Interviewer: What chemical problem does this site pose?

Designer: The target, a SET domain-containing protein from the Patescibacteria group, presents greasy strands bordered by loops and polar groups. A binder has to cover the hydrocarbon without burying polar atoms that lack a partner. All structures and outcomes here come from computation, not from experiment.

Interviewer: The target sequence is: MKSYLSHKTEKRKSKIDNSGWGLFAKEGIKKDEIVGIKAGHIIERQEFDKRGGFSSKTGEATLQIADDFFLGPLNSKEIEDIMMSVNHSCSPNIGFMGNIIVVAMRDIKKGEELATDYVMHINYPKFNMKCLCNQKGCRKVITGQDWQNKKLQKKYGKYFSSYLRNKF

The starting design, a 64-residue minibinder, is: MKKEKKLEKLIKTLSKKGGKEIEYKILKAPSGKPFVAGSLGDQPIFDIPIKAAIEDFEAYLKLI

Structure prediction before any mutation:
């Protein structure tokens, strides 16, 4: 089971502090071009909570795809194939079409790090993360309830995952 | 179910447009909720809830 990543991407050391590896454009990527498609096992909220949520090693490779459903690895052996290495940025260049399809939000130049704003897909009250993206307008703290912010809903628009966008 | 019928029609449309038959199964989560296991275009098999599968197949159709 392996997540799809466009041949136009590659993994490198992230430019975002303390983020380890990141996903980068190795050639130009056009607006709305597919960057990746998430794979993984379906994990229900109660089980995800029991596993340690987003703070666990497997949780770091897990995407929320509905209020009570998550898509990710069940064990450490699956992490490498399932993880997309897309980090958070308060100034993202990739977002969602549907719940598992990641697309470019604008034309992306060779050499840019590909990052999403986690507000576009996380609805998990226990989620709280210090943001080190260092972008102008950085929110500093990213929470699992940020999707409710009307300003962010308008800012990202159609690029919110569908399960969240349907709640607006 | 109305959602399952919509999924079937959507999968047929995607198979025709992509020139490849899309394999899928409807399975049950531990809660008893149904979900789809299958492939999206040339992508690996994934497991997602039927409502999410419809949303993602619709998005994929628009993007290809």
């Amino acid at each position: 089971m392996k997540s799809y990543l466009s041949h136009k991407t590659e993994k490198r050391k992230s430019k975002i502090d303390n983020s380890g590896w990141g996903l980068f454009a190795k050639e130009g990527i056009k607006k709305d071009e597919i960057v990746g498609i998430k794979a993984g096992h379906i994990i229900e909220r109660q089980e995800f909570d029991k596993r340690g949520g987003f703070s666990s090693k497997t949780g770091e490779a897990t995407l929320q795809i509905a209020d009570d459903f998550f898509l990710g690895p069940l064990n450490s052996k699956e992490i490498e194939d399932i993880m997309m290495s897309v980090n958070h940025s308060c100034s993202p260049n990739i977002g969602f079409m549907g719940n598992i399809i990641v697309v470019a939000m604008r034309d992306i130049k060779k050499g840019e790090e590909l990052a999403t704003d986690y507000v576009m897909h996380i609805n998990y009250p226990k989620f709280n993360m210090k943001c080190l993206c260092n972008q102008k307008g950085c929110r500093k703290v990213i929470t699992g309830q940020d999707w409710q912010n009307k300003k962010l809903q308008k800012k990202y628009g159609k690029y919110f995952s569908s399960y969240l966008r349907n709640k607006f | 179910m109305k959602k399952e019928k919509k999924l079937e029609k959507l999968i047929k449309t995607l198979s025709k447009k992509g020139g490849k038959e899309i394999e899928y199964k409807i399975l049950k989560a531990p809660s008893g909720k149904p979900f789809v296991a299958g492939s999206l275009g040339d992508q690996p098999i994934f497991d997602i809830p039927i409502k999410a599968a419809i949303e993602d197949f619709e998005a994929y159709l628009k993007l290809i």

How does D56E, in the binder's second helix, fare?

Designer: It scores below the parent, meaning the best design so far. D56 lies against target G98, N99 and I100 and hydrogen-bonds to the backbone of N99 and I100. Glutamate keeps the charge, yet the candidate cannot be placed reliably, so its extra carbon may push the carboxylate out of position.

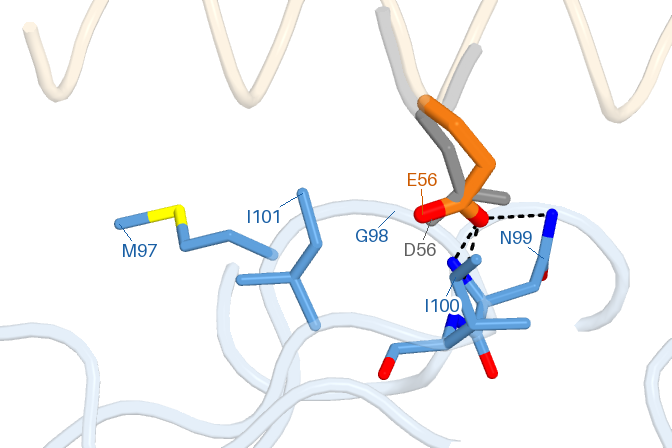
D56E beside target residues M97 to I101, with the old side chain gray, the new one orange and the target's residues blue. These views use one predicted model apiece and draw its polar contacts as dashes; the text counts only contacts that most of the models share.

Interviewer: What about A59Y, in the same helix?

Designer: Predicted binding is weaker. The methyl group of A59 rests on target M97. With tyrosine the binding mode is uncertain, perhaps because a ring needs more room than this spot offers.

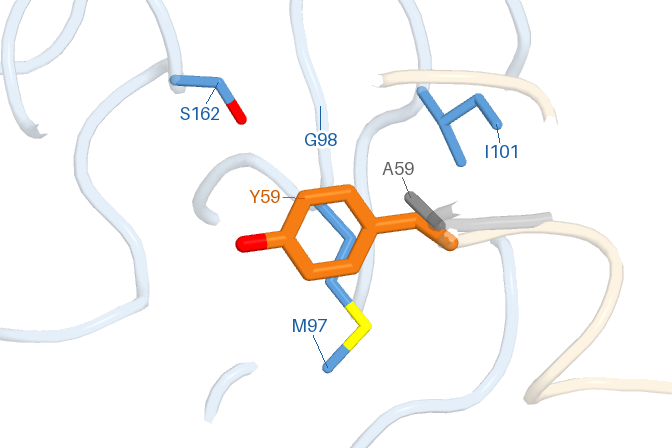
A59Y with target M97, G98, I101 and S162.

Interviewer: And L63E, a turn further along?

Designer: It comes out behind in the prediction. L63 touches target D32, I34, M97 and V103, whereas the glutamate candidate has no dependable placement. A negative charge probably suits neither the greasy side chains nor the nearby aspartate.

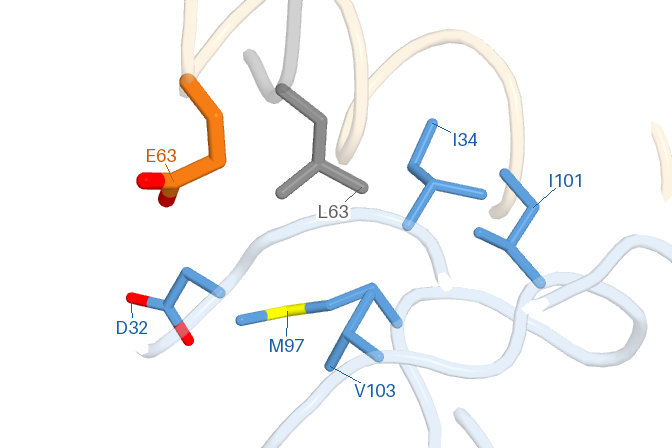
L63E, laid onto the parent's pose, with target D32, I34, M97 and V103.

Interviewer: What does F46D do in the binder's third strand?

Designer: It scores far above the parent and takes its place. F46 leans on target I100, while D46 only grazes target I42. Binder L40 now reaches I100, and binder Q43 gains a hydrogen bond to the backbone of target K2. Meanwhile, binder S31 loses its hydrogen bond to target E44, and binder F35 leaves I42. Removing the ring may let its neighbours settle better, since the aspartate's own contact explains little.

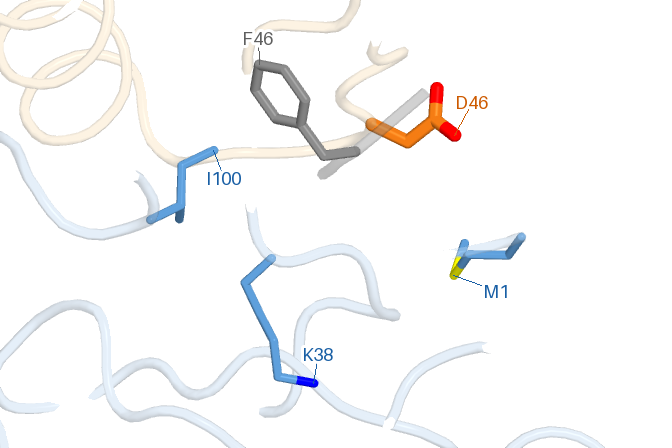
F46D with target M1, K38 and I100.

Interviewer: On that parent, how does L63M do?

Designer: It is expected to be a far weaker binder. Leucine's contacts around target I34, M97 and V103 give way to an uncertain pose. Methionine is also hydrophobic, but it is longer, unbranched and more flexible, which suggests that greasiness alone is not enough here.

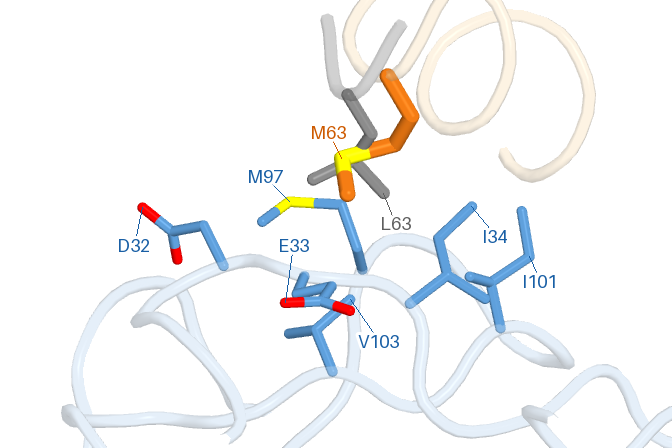
L63M with target D32, I34, M97 and V103.

Interviewer: What happens with L40Y, in a binder loop?

Designer: The candidate is far inferior by the score. L40 nestles against target I37, I100 and I101, and with tyrosine no convincing complex emerges. A broad ring with a polar tip may fit poorly among those isoleucines.

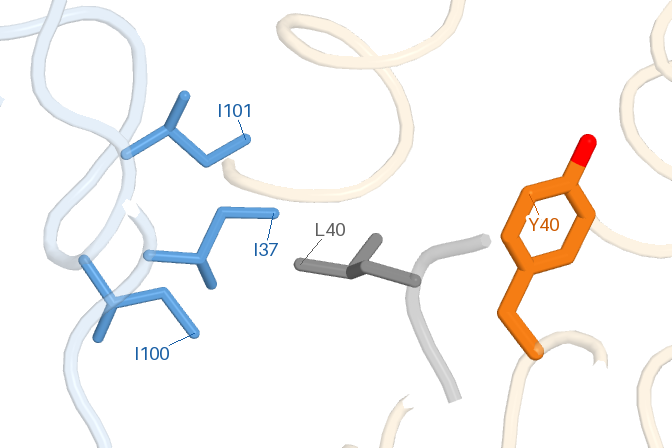
L40Y, laid onto the parent's pose, with target I37, I100 and I101.

Interviewer: And Y60L, in the second helix?

Designer: Predicted binding is much weaker. Y60 covers target I34 and I101, while the leucine candidate's position is unresolved. Leucine suits such partners chemically, but it may lack the reach and flat face needed to span them.

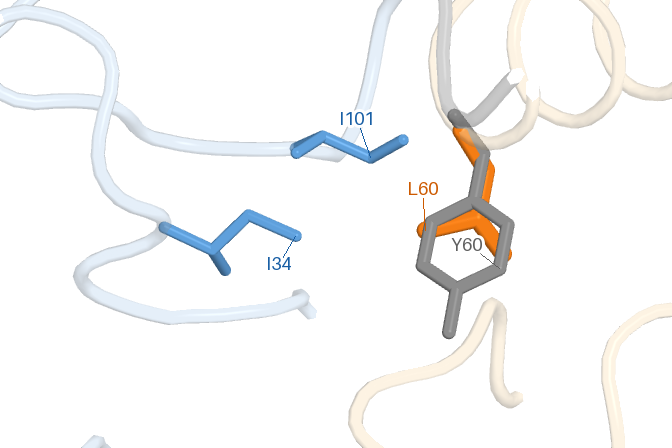
Y60L with target I34 and I101.

Interviewer: How about A59I, next door?

Designer: It falls far behind in the prediction. Alanine's contact with target M97 is replaced by no trustworthy arrangement. Since both tyrosine and isoleucine score lower here, the helix probably sits too close to the target for a bulky side chain.

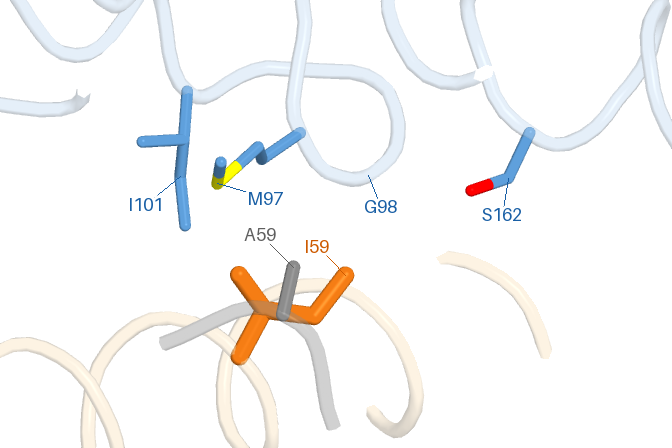
A59I with target M97, G98, I101 and S162.

Interviewer: What does L40S give?

Designer: It scores far below the parent. Serine is short and polar, so it probably cannot cover target I37, I100 and I101 as leucine does. The modelled complex is too uncertain to show what it touches instead.

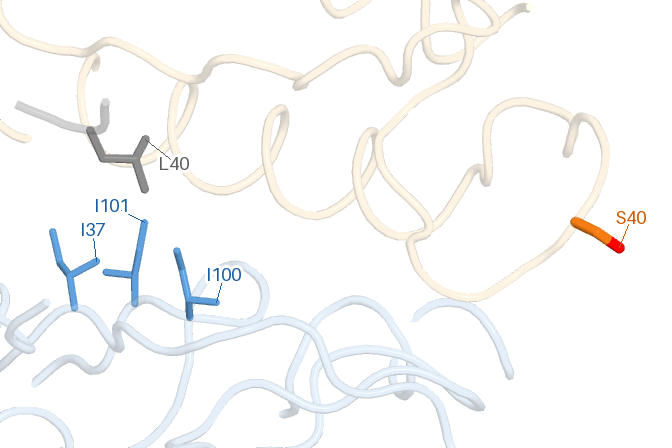
L40S, laid onto the parent's pose, with target I37, I100 and I101.

Interviewer: And L63I?

Designer: By the score, it is greatly inferior. Isoleucine has the same atoms as leucine but branches nearer the backbone, which could spoil the fit against target I34, M97 and V103 and is less favorable in a helix. Without a reliable pose, those explanations cannot be separated.

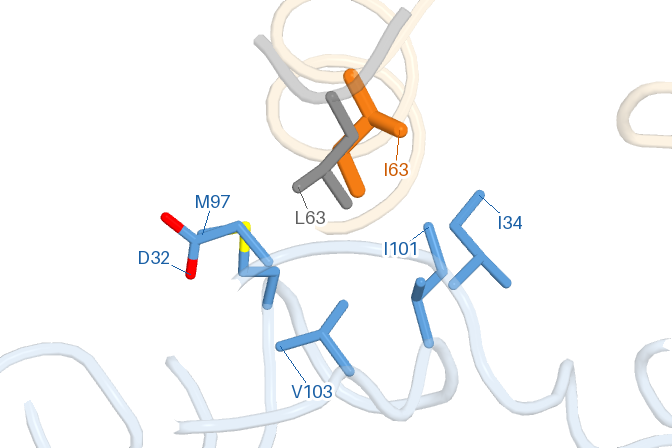
L63I with target D32, I34, M97 and V103.

Interviewer: How does A52Y, earlier in that helix, compare?

Designer: It is expected to be a weaker binder. A52 just brushes target I65 and N99, whereas tyrosine presses against target A66, F69 and Y163. The contacts do not explain the decline, but they show that touching more surface need not improve a prediction.

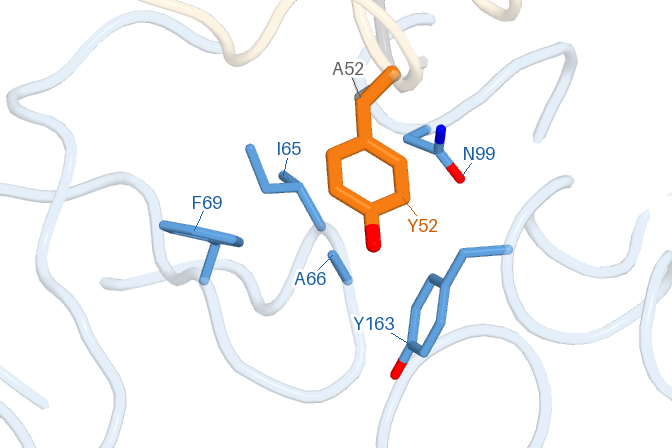
A52Y with target I65, A66, F69, N99 and Y163.

Interviewer: What about L40R?

Designer: Predicted binding is far weaker. Leucine's hold on target I37, I100 and I101 gives way to an ill-defined complex. Arginine would bring a charge to a patch that offers it no partner. Together with tyrosine and serine, it points to a need for a medium-sized, nonpolar side chain.

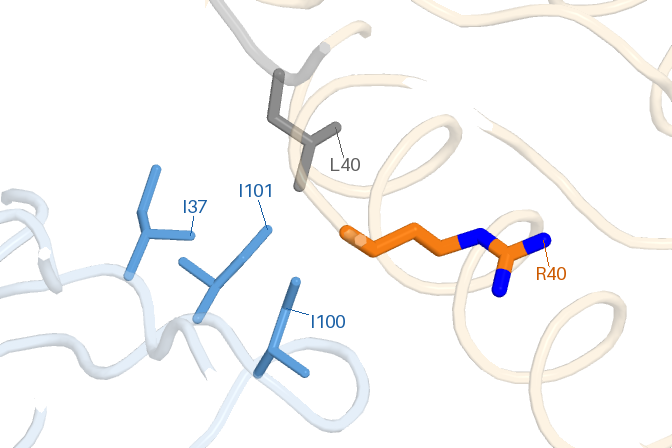
L40R, laid onto the parent's pose, with target I37, I100 and I101.

Interviewer: And A29S, in the binder's first strand?

Designer: It comes out ahead in the prediction, so the parent now carries A29S/F46D. Neither alanine nor serine holds a consistent target contact in this comparison. Serine adds a small hydrogen-bonding group, but the contacts leave the gain unexplained.

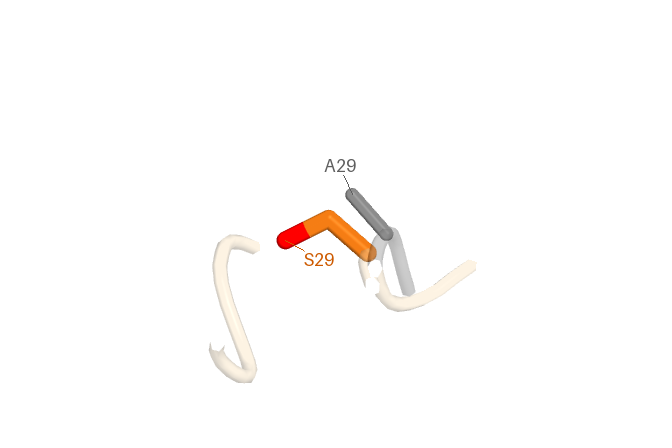
A29S, with no target residue close enough to be drawn.

Interviewer: How does E55Y fare in the second helix?

Designer: It scores far below the parent. E55 hydrogen-bonds to target N99 and N166 and rests against S162, while the tyrosine candidate has no clear docking position. A carboxylate can accept hydrogen bonds from several directions, an arrangement that a bulky phenol probably cannot reproduce.

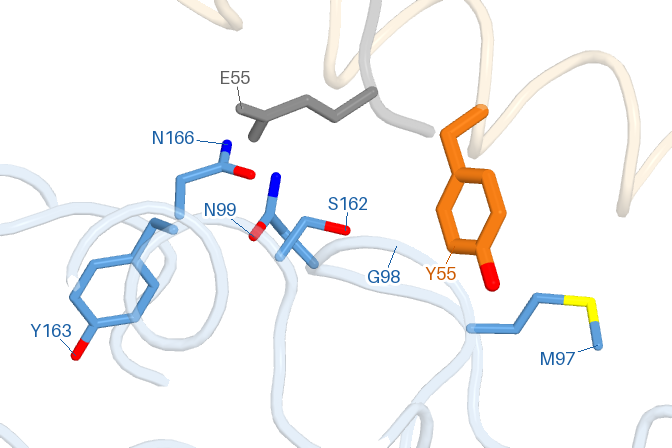
E55Y with target N99, S162, Y163 and N166.

Interviewer: What does F35L do in the binder's second strand?

Designer: Predicted binding is much stronger, and the edit joins the parent. Both phenylalanine and leucine contact target F69, so the differences lie elsewhere. Binder S31 regains its hydrogen bond to target E44, binder K33 settles against F69, and binder D46 meets target M1. The smaller side chain may let this part of the binder seat more closely while keeping its hydrophobic contact.

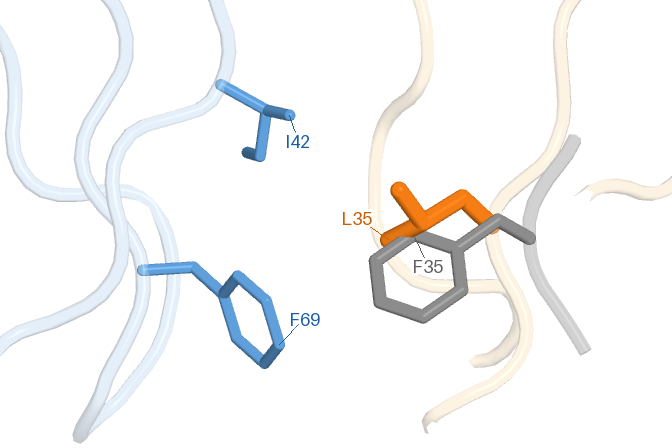
F35L with target I42 and F69.

Interviewer: And G18L, in the binder's first helix?

Designer: It scores about level with the parent and is not kept. Neither residue makes a lasting contact with the target, which is consistent with a position outside the interface.

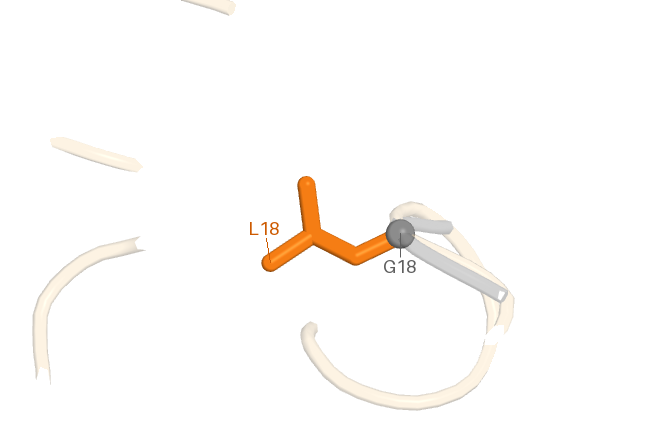
G18L, with no target residue close enough to be drawn.

Interviewer: What happens with Y60Q?

Designer: It comes out far behind in the prediction. Tyrosine lies across target I34 and I101, but glutamine only skims I101. Elsewhere, binder I48 loses target L71, binder P49 picks up target I42, and the backbone of binder A52 hydrogen-bonds to target N99. Those additions apparently do not make up for the lost packing. As with leucine, the missing aromatic ring is a plausible cause.

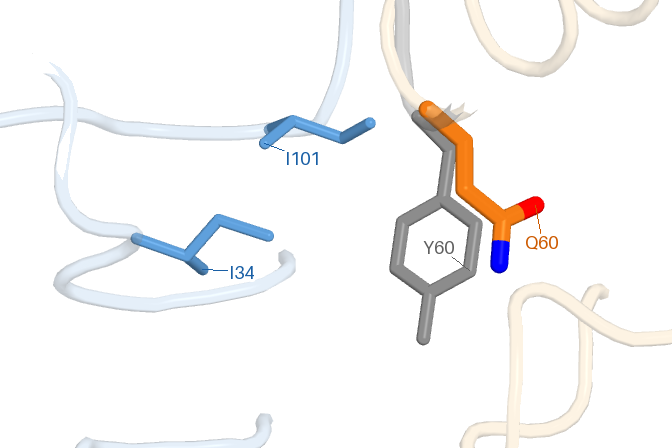
Y60Q with target I34 and I101.

Interviewer: Which design ranks highest overall?

Designer: The one carrying A29S/F35L/F46D, which scores far above the start. Its sequence is: MKKEKKLEKLIKTLSKKGGKEIEYKILKSPSGKPLVAGSLGDQPIDDIPIKAAIEDFEAYLKLI

Its interface is predicted with confidence. In this complex, binder S29 joins S31 in hydrogen-bonding to target E44, a bond not seen when A29S is first compared, and binder K33 forms a salt bridge with target D68.

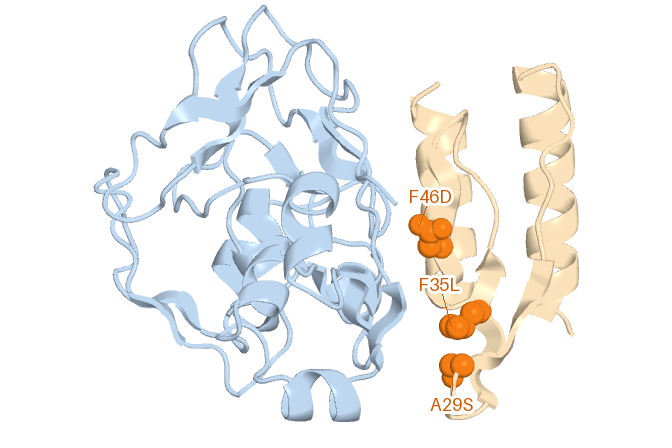
The whole final complex, with the target pale blue, the binder pale orange and the side chains of A29S/F35L/F46D as orange spheres.

Interviewer: So what does this target want from a binder?

Designer: The predictions favor closely fitted hydrophobic side chains. Binder L40 covers target I37, I100 and I101, the ring of binder Y60 spans target I34 and I101, and binder L63 fits against target I34, M97 and V103. From the binder's strands, L35 and P49 meet target F69, while I48 meets target I65 and L71.

They also favor well-placed polar groups: a short acid at binder position 56 for the backbone of target N99 and I100, glutamate at 55 for target N99 and N166, and serines at 29 and 31 near target E44.

On the binder, the predictions argue against bulk at 52 and 59, polar or charged residues at 40, and loss of the ring at 60. They prefer leucine at 35 and aspartate at 46 to phenylalanine. Even conservative edits at 56 and 63 weaken predicted binding, so length and branching appear to matter alongside chemical class.